# Designing a minibinder against an antibiotic biosynthesis monooxygenase

The target is an antibiotic biosynthesis monooxygenase from the Terrabacteria group.

Target sequence: MGFRRAPLNDLYTHGRWVVKEGAQEKLRAAWQEFAEWTSENVPGAIPGQARLLEDLDDPRVFYSFGPWESLEAIAAWRANPGFQERIGRIREVLDSVETHTLRTVVAR

The site is mostly helical. It presents small alanines (Ala73, Ala75, Ala76, Ala79) and hydrophobic Leu71 and Ile74 among polar Glu72, Arg78, Gln84 and Arg91. A strand adds Thr101 and Arg103.

The 90-residue helical binder starts as: SPPMSKAELALRIVAALLQIFPEAVQRYRQSGGSPEEIQEFRRMMAQIILPIVRLLLALAENDGGDDDDDDEILAELEEFLRLLEEIANQ

Structure prediction before any mutation:
Amino acid sequence: MGFRRAPLNDLYTHGRWVVKEGAQEKLRAAWQEFAEWTSENVPGAIPGQARLLEDLDDPRVFYSFGPWESLEAIAAWRANPGFQERIGRIREVLDSVETHTLRTVVAR
Amino acid sequence: SPPMSKAELALRIVAALLQIFPEAVQRYRQSGGSPEEIQEFRRMMAQIILPIVRLLLALAENDGGDDDDDDEILAELEEFLRLLEEIANQ
């Protein structure tokens, strides 16, 4: 293989975010602050690789992904009071959010 | 001030345990544990924490949280159980 990617990430968290009508920019701003806080304050978050993606087929839907070093880091993140404060404020601009913890089973 | 629900209390206790977990693993790694020793340590930590979280969840469920906020807390505690079970079985 020519350029091999850096070490494969095994674990991801994922979110599907449905914003209230017109709240797209509020979500972008709040999610950016949340990701920055996570990177600075939560051990085991892998920096620089978190993404918030807009769904081009539905303007109210966004998807997020972020890789993690370990399951215990994910658990500590979700349990952190700063997570709970931030997700609570973000929910104010959402109709819904779903989250998942994922393991890579195929990588190319 | 009004007393917190058992669900809120359970969440605070579990949160304290879960904040310690990745730090403890990192300190062990810094002490020079091999990858196999580190994995065994992670499994052991999860095996110690799991019964505590199971007990706290059971106590919170038996108290019968009456609002949507307690339901969200109970769901989060169940997610923590799933994560800990996964670590214990690695």

All structures and binding outcomes here come from computer prediction, without laboratory measurement. Each trial mutates the best binder so far, called the parent sequence, and is compared with it.

## 1. What do Gln19Met, Pro22Asp and Glu86Trp do?

The variant ranks far lower. Methionine loses the hydrogen bond from binder Gln19 to the target's Ala76 backbone. Aspartate keeps proline's contact with target Ala76 but not Glu72 or Ala73. Tryptophan reaches target Thr101 but gives up the salt bridge to Arg103. The added hydrophobic surface may not repay the lost polar bonds.

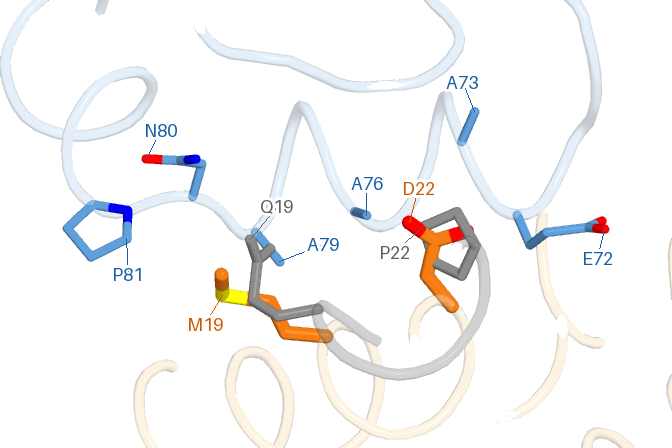
Pro22Asp and Gln19Met near target Glu72, Ala76 and Ala79, with old side chains gray, new ones orange and target residues blue. Here and below, any dashes link polar atoms that lie close in one sampled model; the description keeps to bonds found in a majority of the models.

## 2. How do Leu18Trp, Phe21Asn and Pro22Arg fare?

Computed binding goes down sharply, and the binder cannot be placed reliably. In the parent sequence, Leu18 lies against target Ala75 and Ala79, while Phe21 and Pro22 meet target Glu72. Tryptophan may be too bulky for such a close approach, though any of the mutations could be responsible.

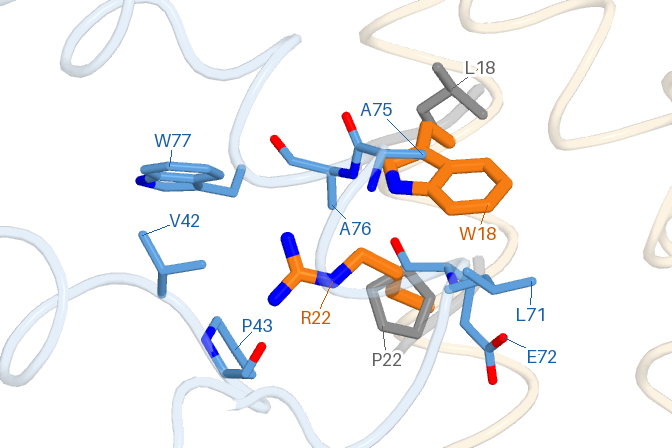
Pro22Arg and Leu18Trp, laid onto the parent's pose, near target Glu72, Ala75 and Ala76.

## 3. What follows from Phe21His, Pro22Asp and Leu83Pro?

This design scores far below the parent sequence, with no dependable bound structure. Proline could distort the binder's third helix where Leu83 meets target Ala75 and Thr101, and aspartate could repel target Glu72.

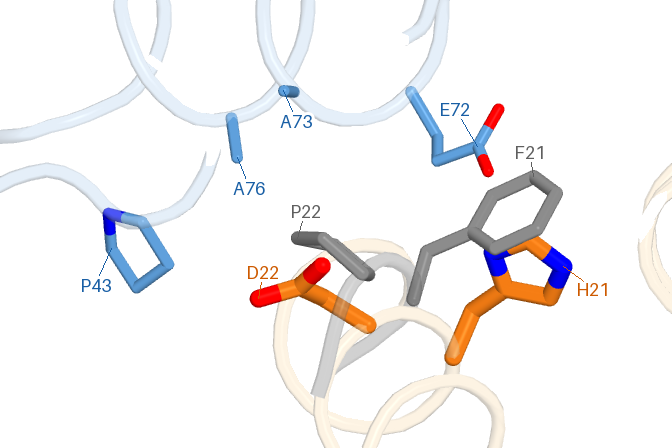
Pro22Asp and Phe21His, overlaid on the parent's pose, beside target Pro43, Glu72, Ala73 and Ala76.

## 4. What about Leu18Phe, Glu86Ala and Ile87Val?

Predicted affinity decreases greatly, and the binder's position is uncertain. Alanine cannot keep the salt bridge to target Arg103, and binder positions 86 and 87 both have less surface to offer target Leu71. The larger ring at binder position 18 may also fit poorly.

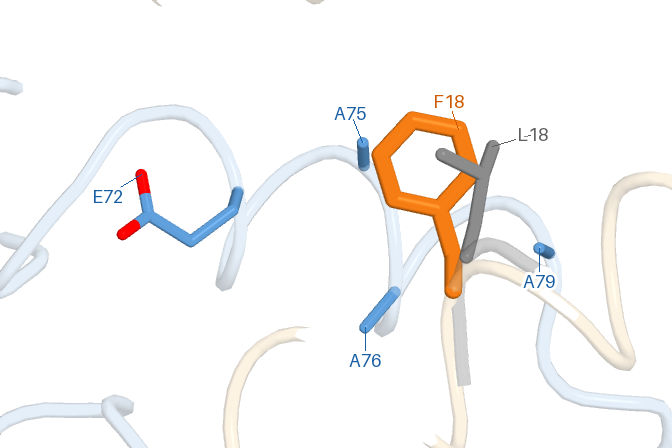
Leu18Phe with target Glu72, Ala75, Ala76 and Ala79.

## 5. Where do Val25Ile, Phe80Tyr and Ile87Thr leave the design?

It ranks much lower, with no trustworthy pose. Tyrosine adds a hydroxyl where binder Phe80 covers target Ala75, Arg78 and Ala79, and threonine adds another near target Leu71. Burying polar groups without partners is one possible cost.

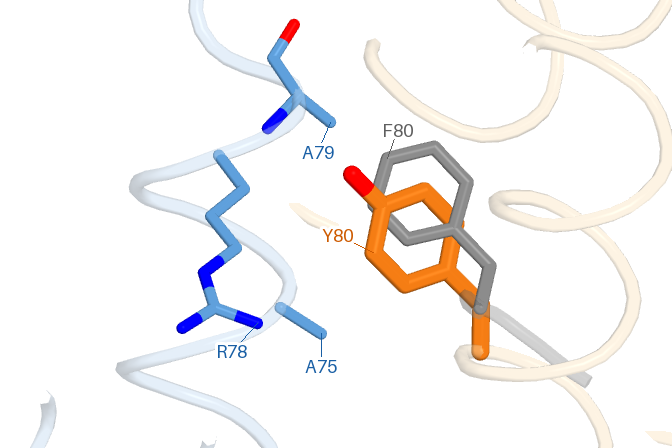
Phe80Tyr with target Ala75, Arg78 and Ala79.

## 6. What happens with Leu11Asn, Pro22Leu and Glu86Met?

The modelled interaction gets much weaker, and the new contacts cannot be read with confidence. Methionine lacks the charge that pairs binder Glu86 with target Arg103. That may matter, but its effect cannot be separated from the two first-helix mutations.

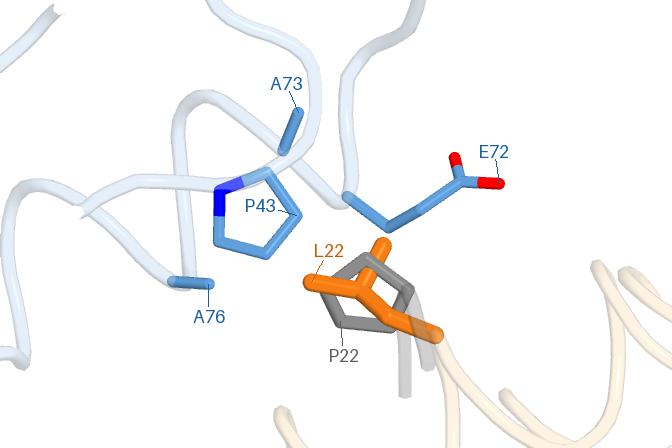
Pro22Leu near target Pro43, Glu72, Ala73 and Ala76.

## 7. How does the binder respond to Glu72Gly, Glu76Asp and Phe80Ile?

Computed binding goes up, and all three mutations enter the parent sequence. Binder Asp76 keeps the salt bridge to target Arg78 and adds a hydrogen bond to Gln84. Isoleucine covers the same target residues as phenylalanine, while glycine, like the glutamate before it, hardly reaches target Arg91.

The smaller side chains may let the helices settle differently. Binder Leu11 now rests against target Ala79 and Gln84, and binder Leu18 shifts from target Ala79 to Ala76. That alanine loses its hydrogen bond with binder Gln19 and its contact with binder Pro22.

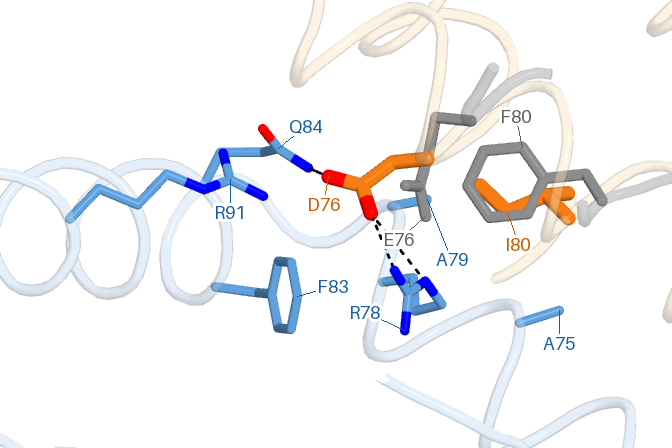
Phe80Ile and Glu76Asp among target Ala75, Arg78, Ala79 and Gln84.

## 8. What comes of Val14Tyr, Leu18Ile and Arg42Lys?

The variant scores far below the parent sequence. Isoleucine still meets target Ala75 and Ala76, lysine still pairs with target Glu72, and tyrosine loses only a glancing contact with target Ala79. The contacts do not explain so large a drop.

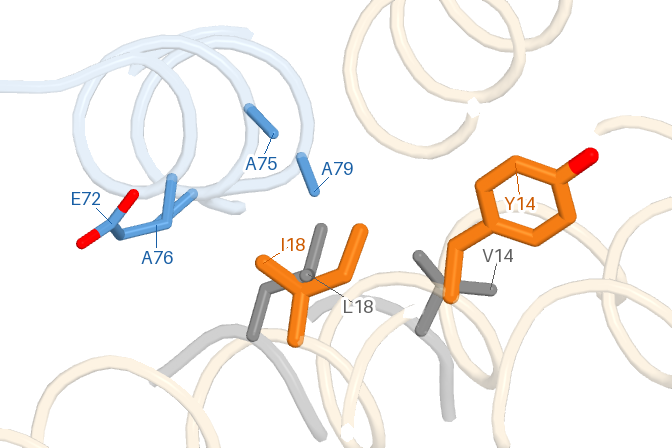
Leu18Ile and Val14Tyr with target Glu72, Ala75, Ala76 and Ala79.

## 9. How do Val25Ala, Arg42Phe and Glu79Asp compare?

Predicted affinity decreases steeply. Phenylalanine touches target Glu72 but cannot form arginine's salt bridge, and alanine loses a faint contact there. Binder Asp79 hydrogen-bonds to target Thr99 instead of Thr101 and pairs with Arg78, while binder Asp76 switches to target Arg91. Binder Ile80 also leaves target Ala75. The rearranged charge pairs apparently do not make up for these losses.

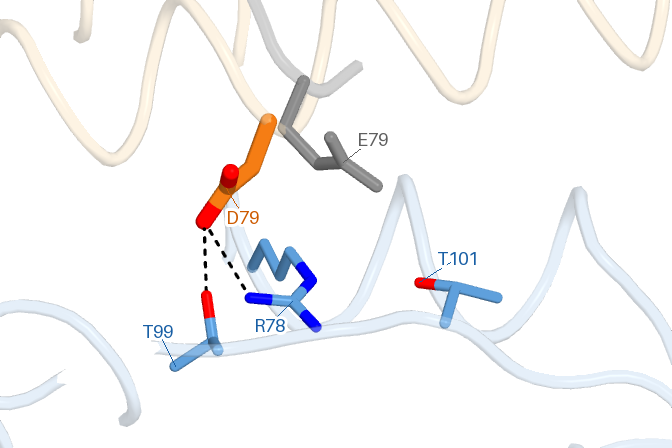
Glu79Asp with target Arg78, Thr99 and Thr101.

## 10. What does Leu83Tyr do alone?

It ranks far lower. Leucine sits against target Ile74, Ala75 and Thr101. Tyrosine keeps these, adds target Leu71 and Arg78, and hydrogen-bonds to Arg78 and Thr101. The extra contacts give no account of the result; perhaps the ring crowds the interface or its hydroxyl is costly to bury.

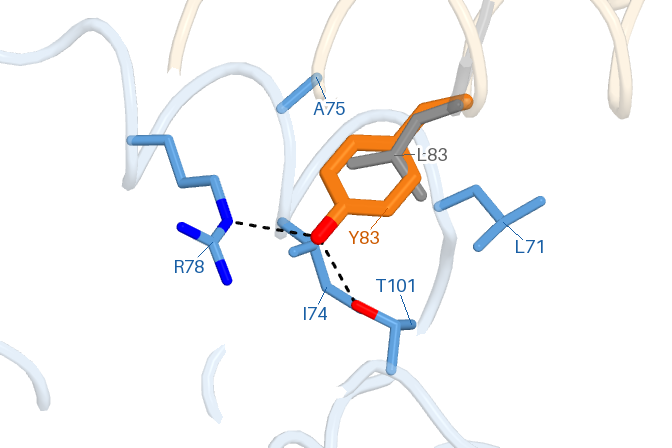
Leu83Tyr among target Leu71, Ile74, Ala75, Arg78 and Thr101.

## 11. What is the effect of Leu11Val, Glu86Pro and Ile87Leu?

The modelled interaction gets weaker. Valine retains target Ala79 but loses Gln84. Proline drops the salt bridge to target Arg103 and only grazes Leu71. Binder Leu87 keeps isoleucine's partners, so the other two mutations seem the likelier causes.

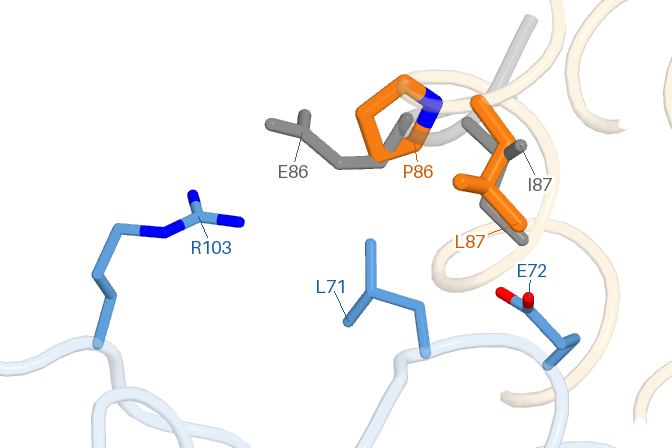
Ile87Leu and Glu86Pro beside target Leu71, Glu72 and Arg103.

## 12. How do Leu11Gln, Leu18Tyr and Phe21Leu turn out?

Computed binding goes far down, leaving no reliable arrangement of the complex. Two binder leucines facing the target's alanines become more polar, and the ring beside target Glu72 is removed. Alanine's methyl group offers no hydrogen-bond partner, which may contribute.

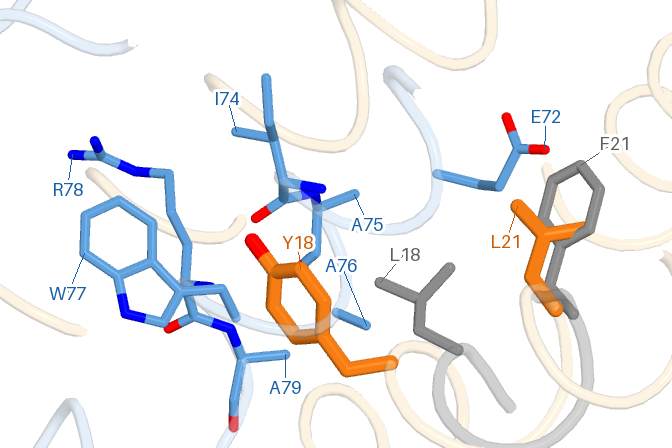
Leu18Tyr and Phe21Leu, placed on the parent's pose, near target Glu72, Ala75 and Ala76.

## 13. What do Val25Asn, Gly72Tyr and Leu83Tyr do together?

They score below the parent sequence. Binder Asn25 gains a hydrogen bond to target Glu72, although binder Pro22 loses contact with it. Binder Tyr72 leans against target Arg91, and binder Tyr83 repeats its trial 10 contacts. The drop is smaller than with Leu83Tyr alone, suggesting that one or both companions partly compensate.

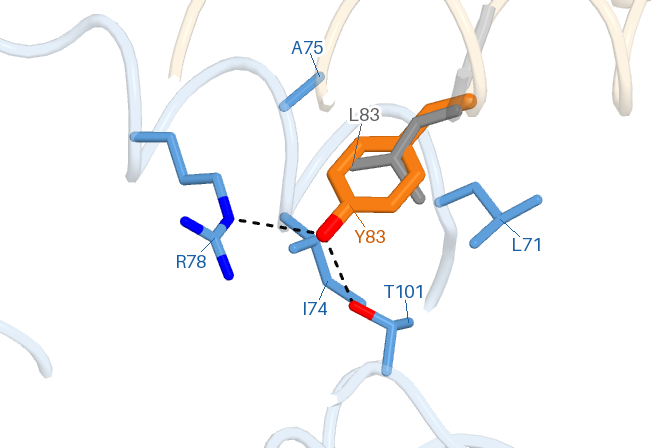
Leu83Tyr with target Leu71, Ile74, Ala75, Arg78 and Thr101.

## 14. What does Leu11Ala change?

Predicted affinity decreases. Leucine spans target Ala79 and Gln84, whereas alanine only brushes Ala79. As the sole mutation, it suggests that binder position 11 needs enough length to reach both, consistent with valine in trial 11.

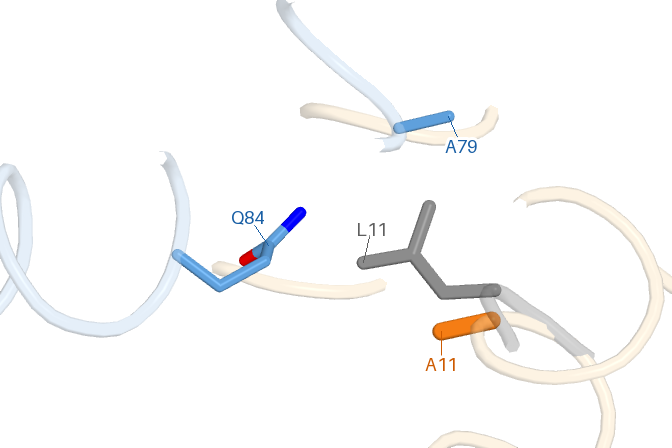
Leu11Ala opposite target Ala79 and Gln84.

## 15. Where do Asp76Gly, Glu79Ala and Leu83Glu place the variant?

It ranks lower. Glycine forfeits the salt bridge to target Arg78 and the hydrogen bond to Gln84, and alanine loses the hydrogen bond to target Thr101. Binder Glu83 takes over bonding to target Arg78 and Thr101 but leaves Ala75. Moving the acid into a hydrophobic position appears to be a poor exchange, and glycine may also loosen the helix.

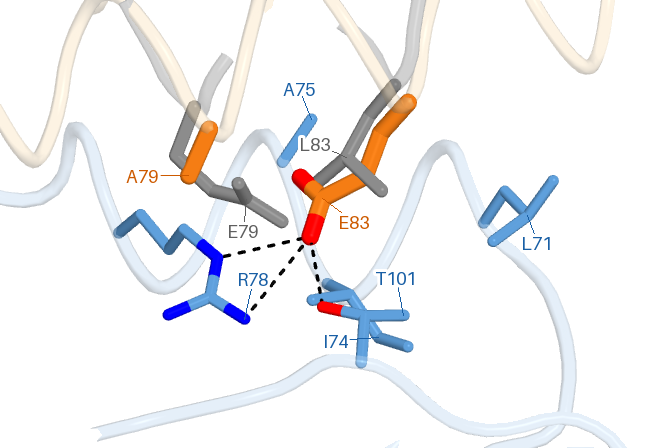
Leu83Glu and Glu79Ala near target Ile74, Ala75, Arg78 and Thr101.

## 16. What does Pro22Val change?

The modelled interaction gets stronger, and Val22 joins the parent sequence. Both residues touch target Glu72, so the contacts offer no explanation. Valine restores a backbone NH that proline lacks, which might steady the binder's first helix, or its shape may simply fit better. Aspartate, arginine and leucine also restore that NH, but appear here only alongside other mutations.

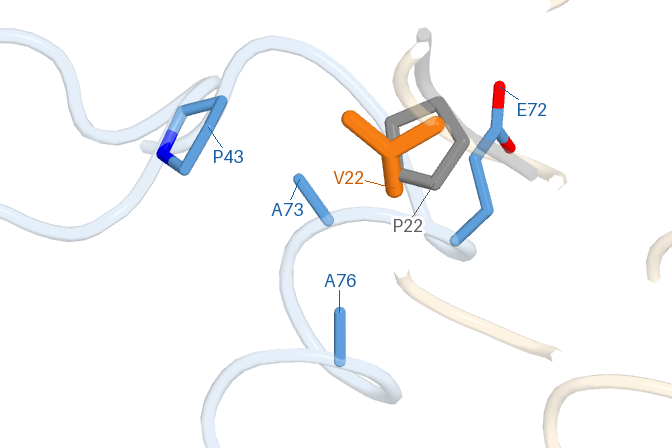
Pro22Val near target Pro43, Glu72, Ala73 and Ala76.

## 17. What results from Leu18Gln, Leu83Val and Ile87Val?

The design scores far below the parent sequence. Glutamine keeps leucine's contacts and adds a hydrogen bond to the target's Glu72 backbone. However, binder Val83 trades target Ile74, Ala75 and Thr101 for Leu71, and binder Val87 loses target Glu72. Target Arg78 switches its salt bridge from binder Asp76 to Glu79. The valines may be too short to maintain the parent's fit.

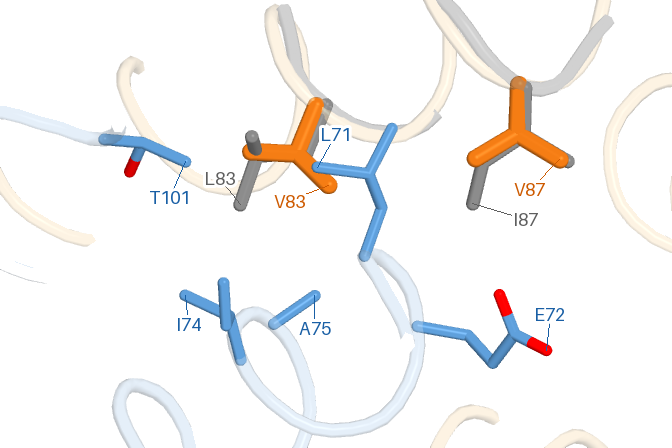
Leu83Val and Ile87Val with target Leu71, Glu72, Ile74, Ala75 and Thr101.

## 18. How do Leu11Met, Arg29Lys and Gly72Tyr fare?

Predicted affinity increases, and all three mutations are kept. Methionine preserves leucine's reach to target Ala79 and Gln84, while neither residue at binder position 29 holds a lasting target contact. Tyrosine lies against target Arg91, which glycine scarcely reaches. Aromatic rings pair well with arginine, making this a plausible source of the gain, though no trial isolates it.

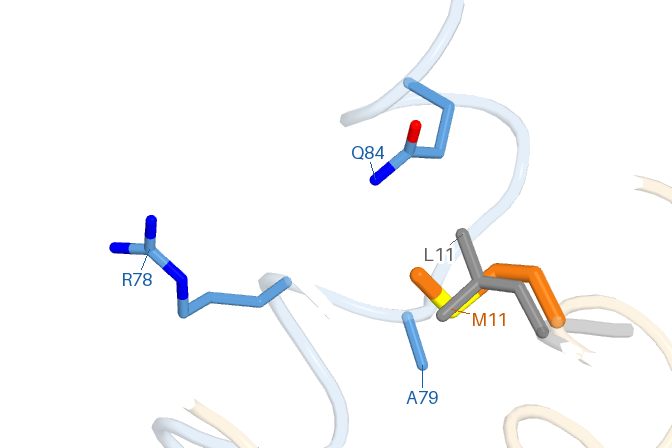
Leu11Met beside target Arg78, Ala79 and Gln84.

## Which design ranks highest?

The trial 18 design does, ranking far above the start with a confidently predicted interface. It carries Leu11Met, Pro22Val, Arg29Lys, Glu72Tyr (by way of glycine), Glu76Asp and Phe80Ile.

Final sequence: SPPMSKAELAMRIVAALLQIFVEAVQRYKQSGGSPEEIQEFRRMMAQIILPIVRLLLALAENDGGDDDDDDYILADLEEILRLLEEIANQ

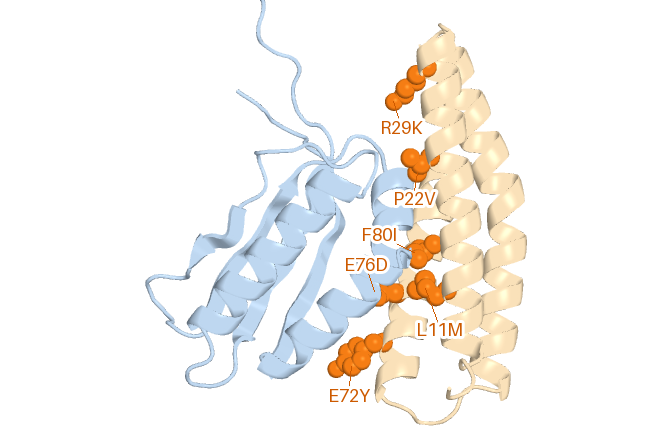
The whole final complex, with the target pale blue, the binder pale orange and side chains that differ from the start as orange spheres.

## What does this target want from a binder?

The predictions favor an aliphatic center. Binder Met11, Ala15, Leu18 and Ile80 cover the target's alanines, with leucine or methionine giving position 11 enough reach. Binder Leu83 fits target Ile74, Ala75 and Thr101, and binder Ile87 meets target Leu71. Binder Phe21 and Val22 flank target Glu72.

Around this center, they favor complementary charges: binder Arg42 for target Glu72, binder Asp76 for target Arg78, and binder Glu86 for target Arg103. Binder Glu79 supplies a hydrogen bond to target Thr101, and an aromatic residue at binder position 72 may help against target Arg91.

The clearest things to avoid are alanine at binder position 11 and tyrosine at 83, each tested alone. Combined mutations also argue, less directly, against replacing binder Leu18, removing salt bridges, shortening positions 83 and 87, or putting proline in the third helix. Extra contacts alone do not ensure stronger predicted binding.